Engineer: The target is a barstar (barnase inhibitor) domain-containing protein from Intrasporangiaceae.

Target: MIRTIGPKVDLAGLIADAIEEGREVHVVEATETKQGTLEAFAEALDFPGWFGHNLDALADCLDHLAEHATQPWELIVDHVAALRAADDPAYTGLHLVLADLTLRHPSIHVTLLAR

Starting nanobody, numbered sequentially: QVQLVETGGGLVQPGGSLKLSCAASGSVSRIYLMGWYRQAPGKQRELVATMSTGGSTRSEDSVKGRFTISRDNAKNTVYLQMNSLKPEDTAVYYCNAFDVYRSNRNYWGQGTQVTVSS

Here is the predicted structure of the unmutated complex.
Amino acid sequence: MIRTIGPKVDLAGLIADAIEEGREVHVVEATETKQGTLEAFAEALDFPGWFGHNLDALADCLDHLAEHATQPWELIVDHVAALRAADDPAYTGLHLVLADLTLRHPSIHVTLLAR
Amino acid sequence: QVQLVETGGGLVQPGGSLKLSCAASGSVSRIYLMGWYRQAPGKQRELVATMSTGGSTRSEDSVKGRFTISRDNAKNTVYLQMNSLKPEDTAVYYCNAFDVYRSNRNYWGQGTQVTVSS
């Protein structure tokens, strides 16, 4: 489902475990801003050019990609503590989007790295 | 795109040694994690050992002390030194490379057979 790990993190271990389970691994590096974090998602997941760069658009793009996925996912969002400290409403909104994604797509696991 | 070339598999007696090598080529500047997985007939693929660009390693408990992973980041090459080989180590060994940044790609080699037989 969705989980939070940290501040001590073994990212290489998390990736290796997900690969062993047959999961498609996506790593997104959050930033101190909502817009920078949205751009990190778009870049890591290769969002289409029509991406609207807001949380509703993020939810739509993730849902679209999940609907067409051929493998279960491990979606790792690194450095969420930096976003939370700088923009707690953006962090809360992001967390809600990702939690809802895992409810609608049970094959998707989300791991937040609180560092 | 990344291509992985594996070498070093073969037939060896119990107690013997082999060294596997895997060289990555192509768009290799962003590879974060390289390592080895193995799959015996009728079994699920399992992690053997991995190493990040920063030198962090992880290995399966059953191979600790016998297998040593190493990496030459300049050559984008990972090695697996396998000592004290046992029949239960018999499997196809697959090289894996993971690009964590742009594209988040997971690349596999074609595999190399390791057979430990008395």

Analyst: The structures and binding outcomes here are all computed predictions, not measurements.

Engineer: In the binder's CDR3, Val100 touches target Val27. What does V100L do?

Analyst: The modelled interaction gets stronger, making this the current lead. Leucine keeps that contact and reaches target Leu11, probably filling the hydrophobic space better.

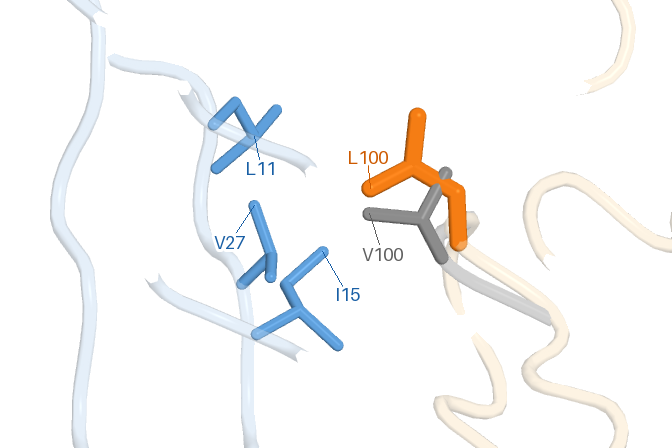
V100L beside target Leu11, Ile15 and Val27, with the old side chain gray, the new orange and target residues blue. In every panel, a dashed line is a polar contact in that particular model; only those that persist from model to model count as bonds in the text.

Engineer: And R105N? Binder Arg105 has no consistent partner.

Analyst: It is predicted to strengthen binding and joins the current lead. Asn105 hydrogen-bonds to the target's Val25 backbone, perhaps repositioning the loop: binder Tyr101 gains contacts while Asn104 and Asn106 lose some.

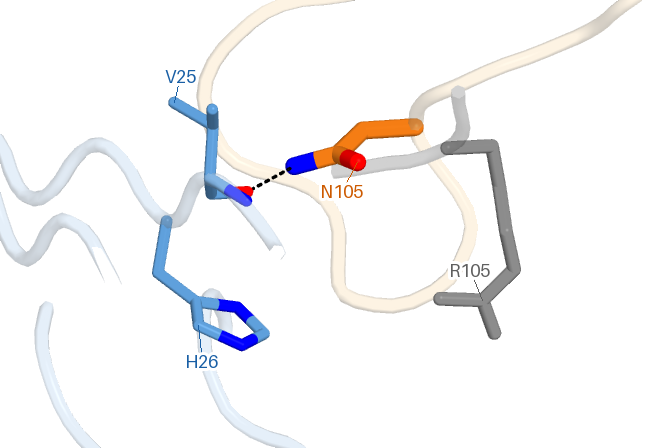
R105N near target Val25 and His26.

Engineer: CDR1's Leu33 rests against target Ala12 and Ile15. What about L33G?

Analyst: Predicted binding is much weaker. Glycine loses both contacts, likely leaving that nonpolar helix surface uncovered.

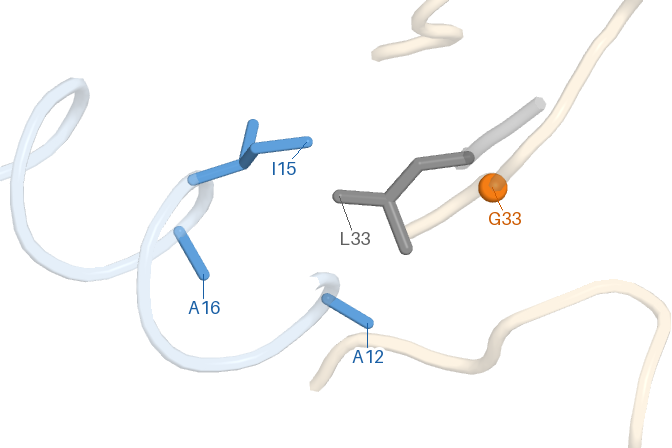
L33G with target Ala12, Ile15 and Ala16.

Engineer: S103H/N105I changes binder residues that hydrogen-bond to the target backbone at Ala44 and Val25, respectively.

Analyst: The modelled interaction gets far weaker. His103 only grazes target Glu43 and Ala44, and Ile105 has no stable contact. Losing those bonds may loosen the loop, though neither mutation can be singled out.

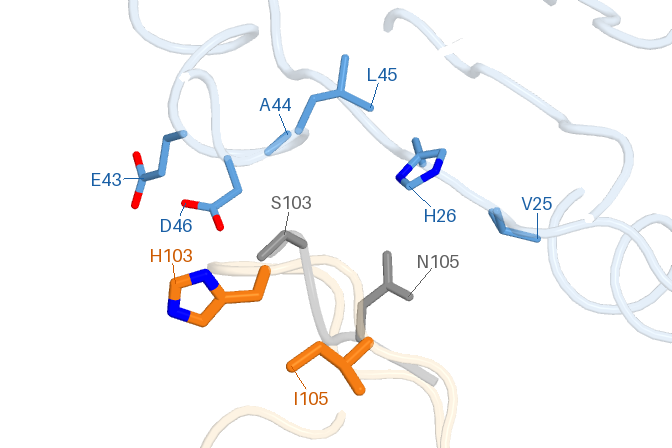
S103H/N105I near target Val25, His26, Glu43 and Ala44.

Engineer: Binder Tyr101 lies across target Val27, Val28 and Glu29. How does Y101K fare?

Analyst: It is predicted to weaken binding. Lysine finds no lasting partner, and binder Leu100 loses target Leu11. A broad ring seems to suit this strand better than a flexible, charged chain.

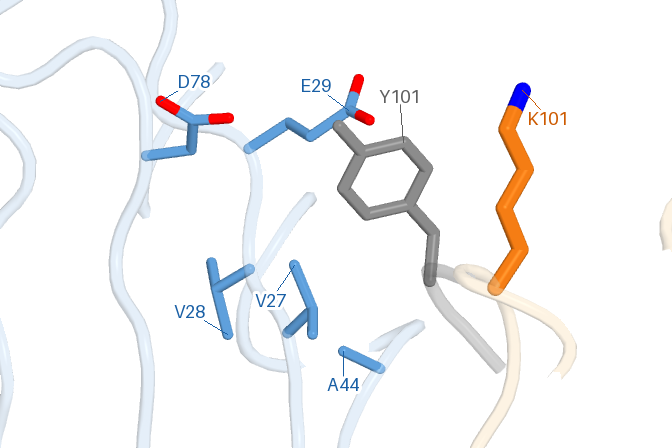
Y101K beside target Val27, Val28 and Glu29.

Engineer: What about Y32D/S103M? Binder Tyr32 touches target Leu11, Ala12 and Ile15 and hydrogen-bonds to Ala12's backbone; binder Ser103 bonds to target Ala44.

Analyst: Modelled binding weakens sharply. Asp32 disengages, while Met103 meets target Asp46. A carboxylate probably suits the nonpolar patch poorly, but either mutation could contribute.

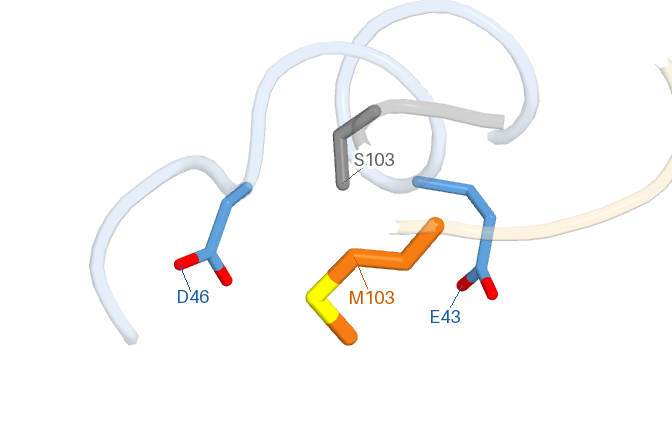
S103M near target Glu43 and Asp46, with the old binder overlaid on the new pose.

Engineer: And F98E/Y101T? Binder Phe98 contacts target Ile15, Val25 and Val27, while Tyr101 covers target Val27 through Glu29.

Analyst: The pair is predicted to weaken binding greatly. No reliable arrangement emerges, so I can only infer that losing both rings strips away important packing.

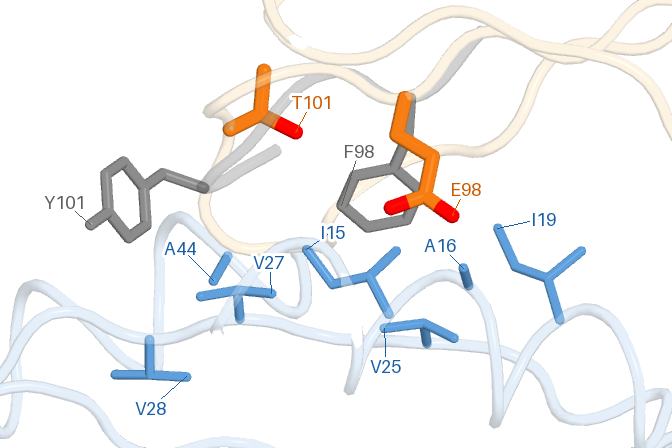
F98E/Y101T overlaid on the earlier pose, near target Ile15, Val25, Val27 and Val28.

Engineer: What if F98L alone changes the residue facing target Ile15, Val25 and Val27?

Analyst: The modelled interaction is far weaker, and the binder's placement is uncertain. Hydrophobicity alone appears insufficient; the ring's size and shape may be needed to bridge helix and strand.

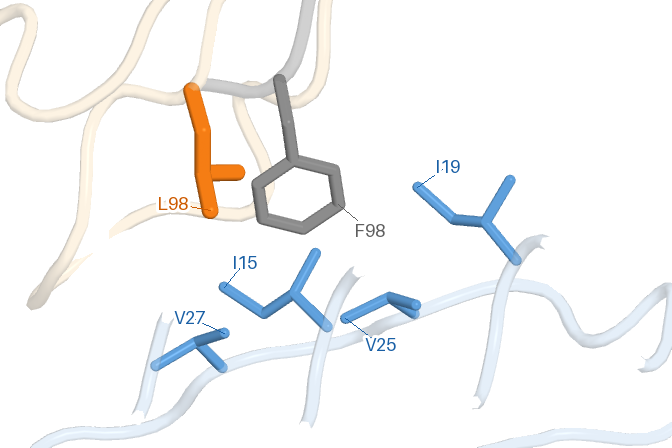
F98L among target Ile15, Ile19, Val25 and Val27.

Engineer: Binder Asn106 just brushes target Ile19. What happens with N106R?

Analyst: Predicted binding weakens substantially. Arg106 packs against Ile19, but binder Tyr37 loses its hydrogen bond to the target's Ala16 backbone. The long side chain may disturb how the framework sits.

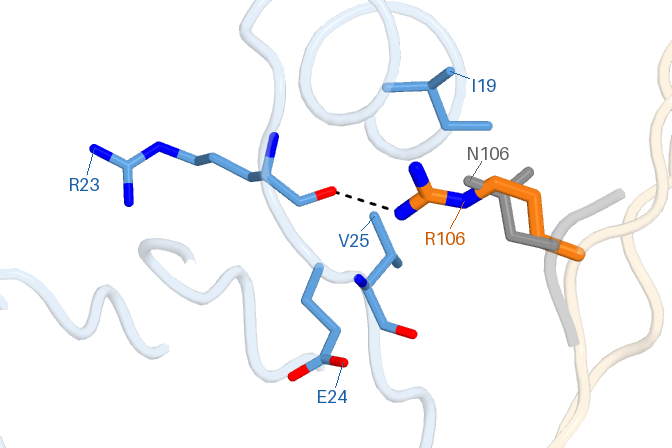
N106R near target Ile19, Arg23 and Glu24.

Engineer: Y32M/Y101N replaces the binder tyrosines on the target's Leu11 helix and Val27 strand.

Analyst: This mutant's modelled interaction is much weaker. Met32 keeps the helix packing without the hydrogen bond, while Asn101 leaves the strand. That echoes Y101K, though methionine may share responsibility.

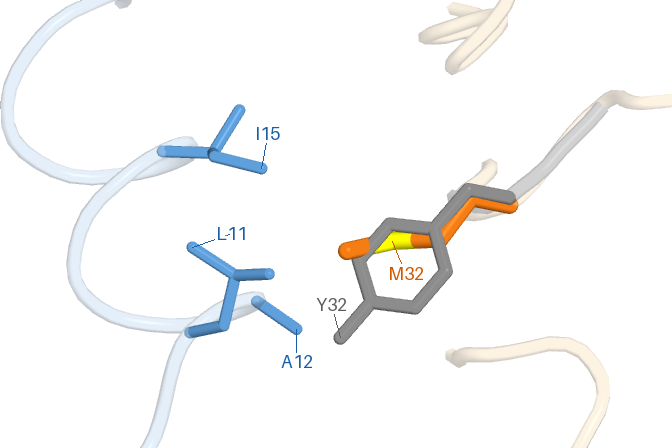
Y32M beside target Leu11, Ala12 and Ile15.

Engineer: How about F98R, replacing the ring against target Ile15, Val25 and Val27?

Analyst: It is predicted to weaken binding severely, with no dependable docking geometry. Burying a charge there is probably costly, and leucine's result suggests that losing the ring matters in itself.

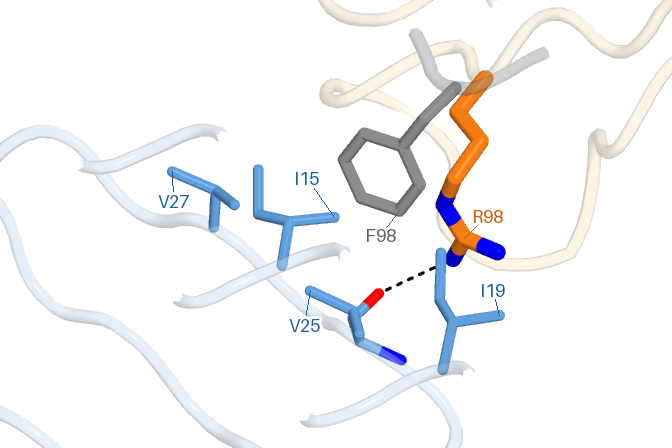
F98R among target Ile15, Ile19, Val25 and Val27.

Engineer: And N106F, where the binder's asparagine skims target Ile19?

Analyst: The modelled interaction gets much weaker. Phe106 touches target Ile19 and Glu24, so the contacts don't explain the loss.

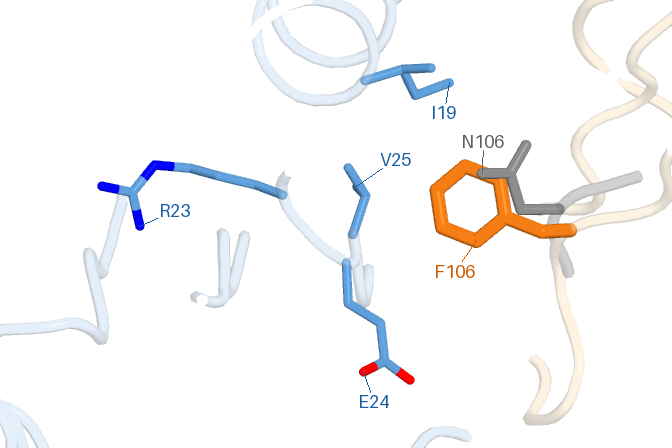
N106F near target Ile19 and Glu24.

Engineer: Binder Leu100 touches target Leu11 and Val27, with neighboring Tyr101 against the strand. What does L100Y/Y101D do?

Analyst: Together they are predicted to weaken binding greatly. Tyr100 keeps target Val27 and hydrogen-bonds to Glu29 but loses Leu11. Asp101 disengages, possibly repelled by target Glu29 and Asp78. Their separate effects are unknown.

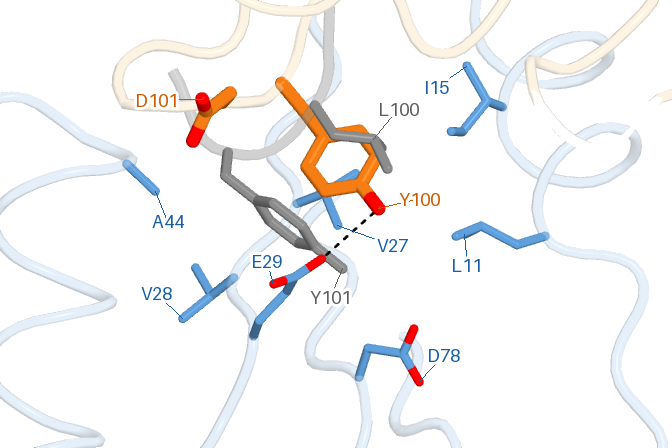
L100Y/Y101D with target Leu11, Val27, Glu29 and Asp78.

Engineer: What about L100R alone, at that spot between target Leu11 and Val27?

Analyst: Modelled binding becomes far weaker, despite a salt bridge to target Glu29. The Leu11 contact disappears, and binder Tyr101 loses target Val27 and Val28. The charge pair apparently cannot repay the lost packing.

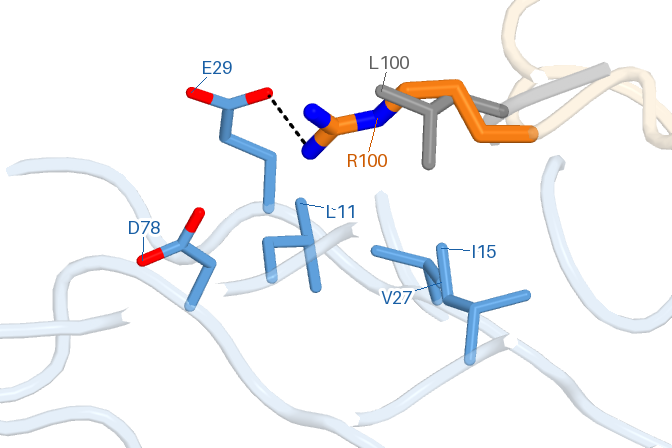
L100R near target Leu11, Val27 and Glu29.

Engineer: N106L puts leucine at the binder's glancing contact with target Ile19.

Analyst: Predicted binding is essentially unchanged, so the current lead keeps Asn106. Leucine packs against Ile19 without evident benefit. Perhaps it fits where the larger arginine and phenylalanine do not.

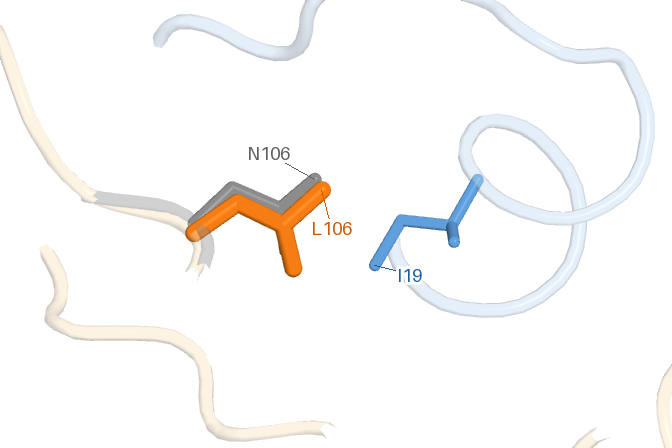
N106L beside target Ile19.

Engineer: And L33F/N104Q? Binder Leu33 touches target Ala12 and Ile15, while binder Asn104 has no regular partner.

Analyst: The modelled interaction gets stronger, and both mutations enter the current lead. Phe33 also reaches target Ala16, while Gln104 stays unengaged. Binder Phe98 gains target Ile19 and binder Tyr101 gains target Asp78, though Tyr32 loses its hydrogen bond. Fuller helix coverage is a plausible reason, but neither mutation appears alone.

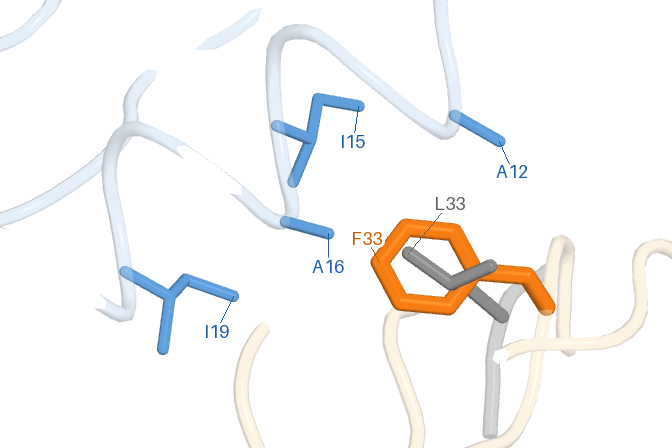
L33F with target Ala12, Ile15, Ala16 and Ile19.

Engineer: R102Y/N106Y changes binder residues that lightly touch target Ala44 and Ile19, respectively. What follows?

Analyst: Much weaker predicted binding, with no trustworthy placement. Bulk at binder position 106 may again be unwelcome, although Tyr102 could also matter.

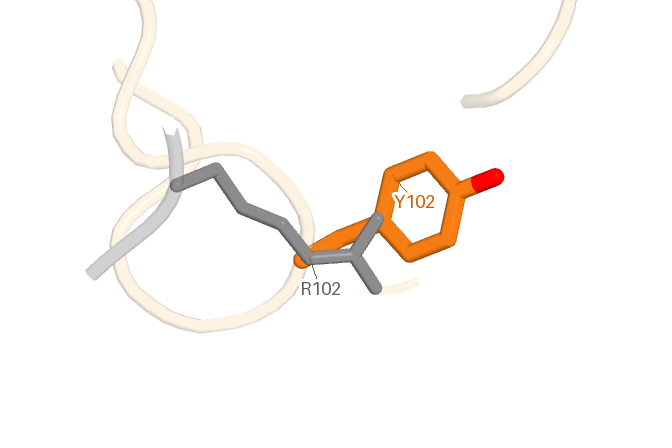
R102Y overlaid on the earlier pose, with no target residue close enough to draw.

Engineer: What about Y32G/L100G? Both binder residues touch target Leu11; the tyrosine also covers Ala12 and Ile15, and the leucine Val27.

Analyst: The modelled interaction gets far weaker, and no convincing complex forms. The glycines remove packing surface and may make both loops more flexible.

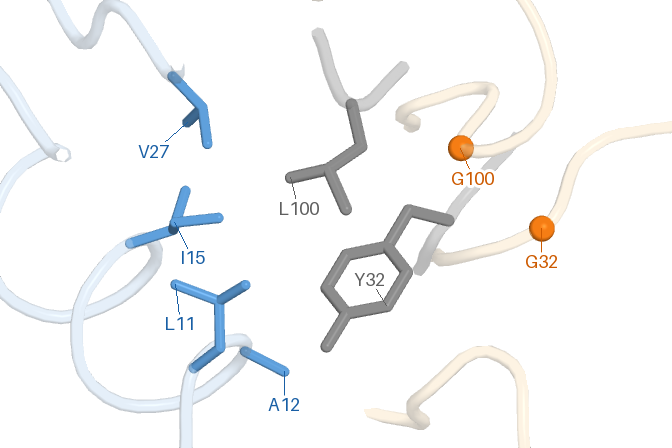
Y32G/L100G overlaid on the earlier pose, near target Leu11, Ala12, Ile15 and Val27.

Engineer: Which design is best overall?

Analyst: L33F/V100L/N104Q/R105N, which is predicted to bind far more strongly than the start and has a confidently modelled interface.

Its sequence: QVQLVETGGGLVQPGGSLKLSCAASGSVSRIYFMGWYRQAPGKQRELVATMSTGGSTRSEDSVKGRFTISRDNAKNTVYLQMNSLKPEDTAVYYCNAFDLYRSQNNYWGQGTQVTVSS

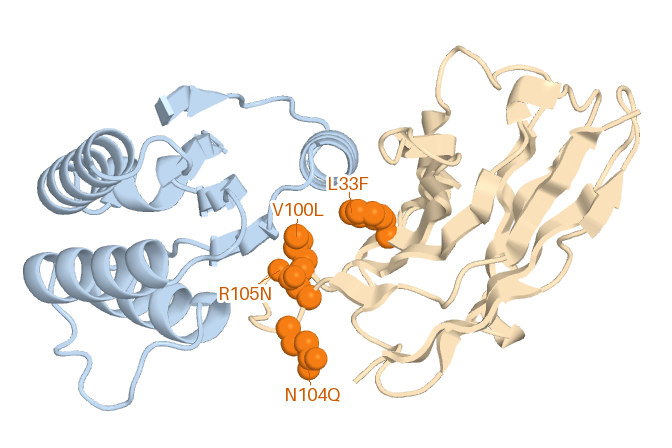
The final complex, with the target pale blue, the binder pale orange and side chains that differ from the start as orange spheres.

Engineer: What does this target want from a binder?

Analyst: The predictions favor close-fitting hydrophobic coverage of its helix and adjacent strand. On the binder, that means Tyr32 and Phe33 against the helix, Phe98's ring spanning helix and strand, leucine at 100 reaching target Leu11, and Tyr101 lying along the strand and hydrogen-bonding to target Asp78.

Polar contacts surround this core: binder Asn105 bonds to the target backbone, as do the unmutated Tyr37 and Arg58, and Arg58 also pairs with target Asp17.

The predictions disfavor glycine in place of packing residues, charges at binder positions 98, 100 and 101, even leucine at 98, and very large side chains at 106. A new salt bridge or extra contact is not expected to help if it costs the core its packing.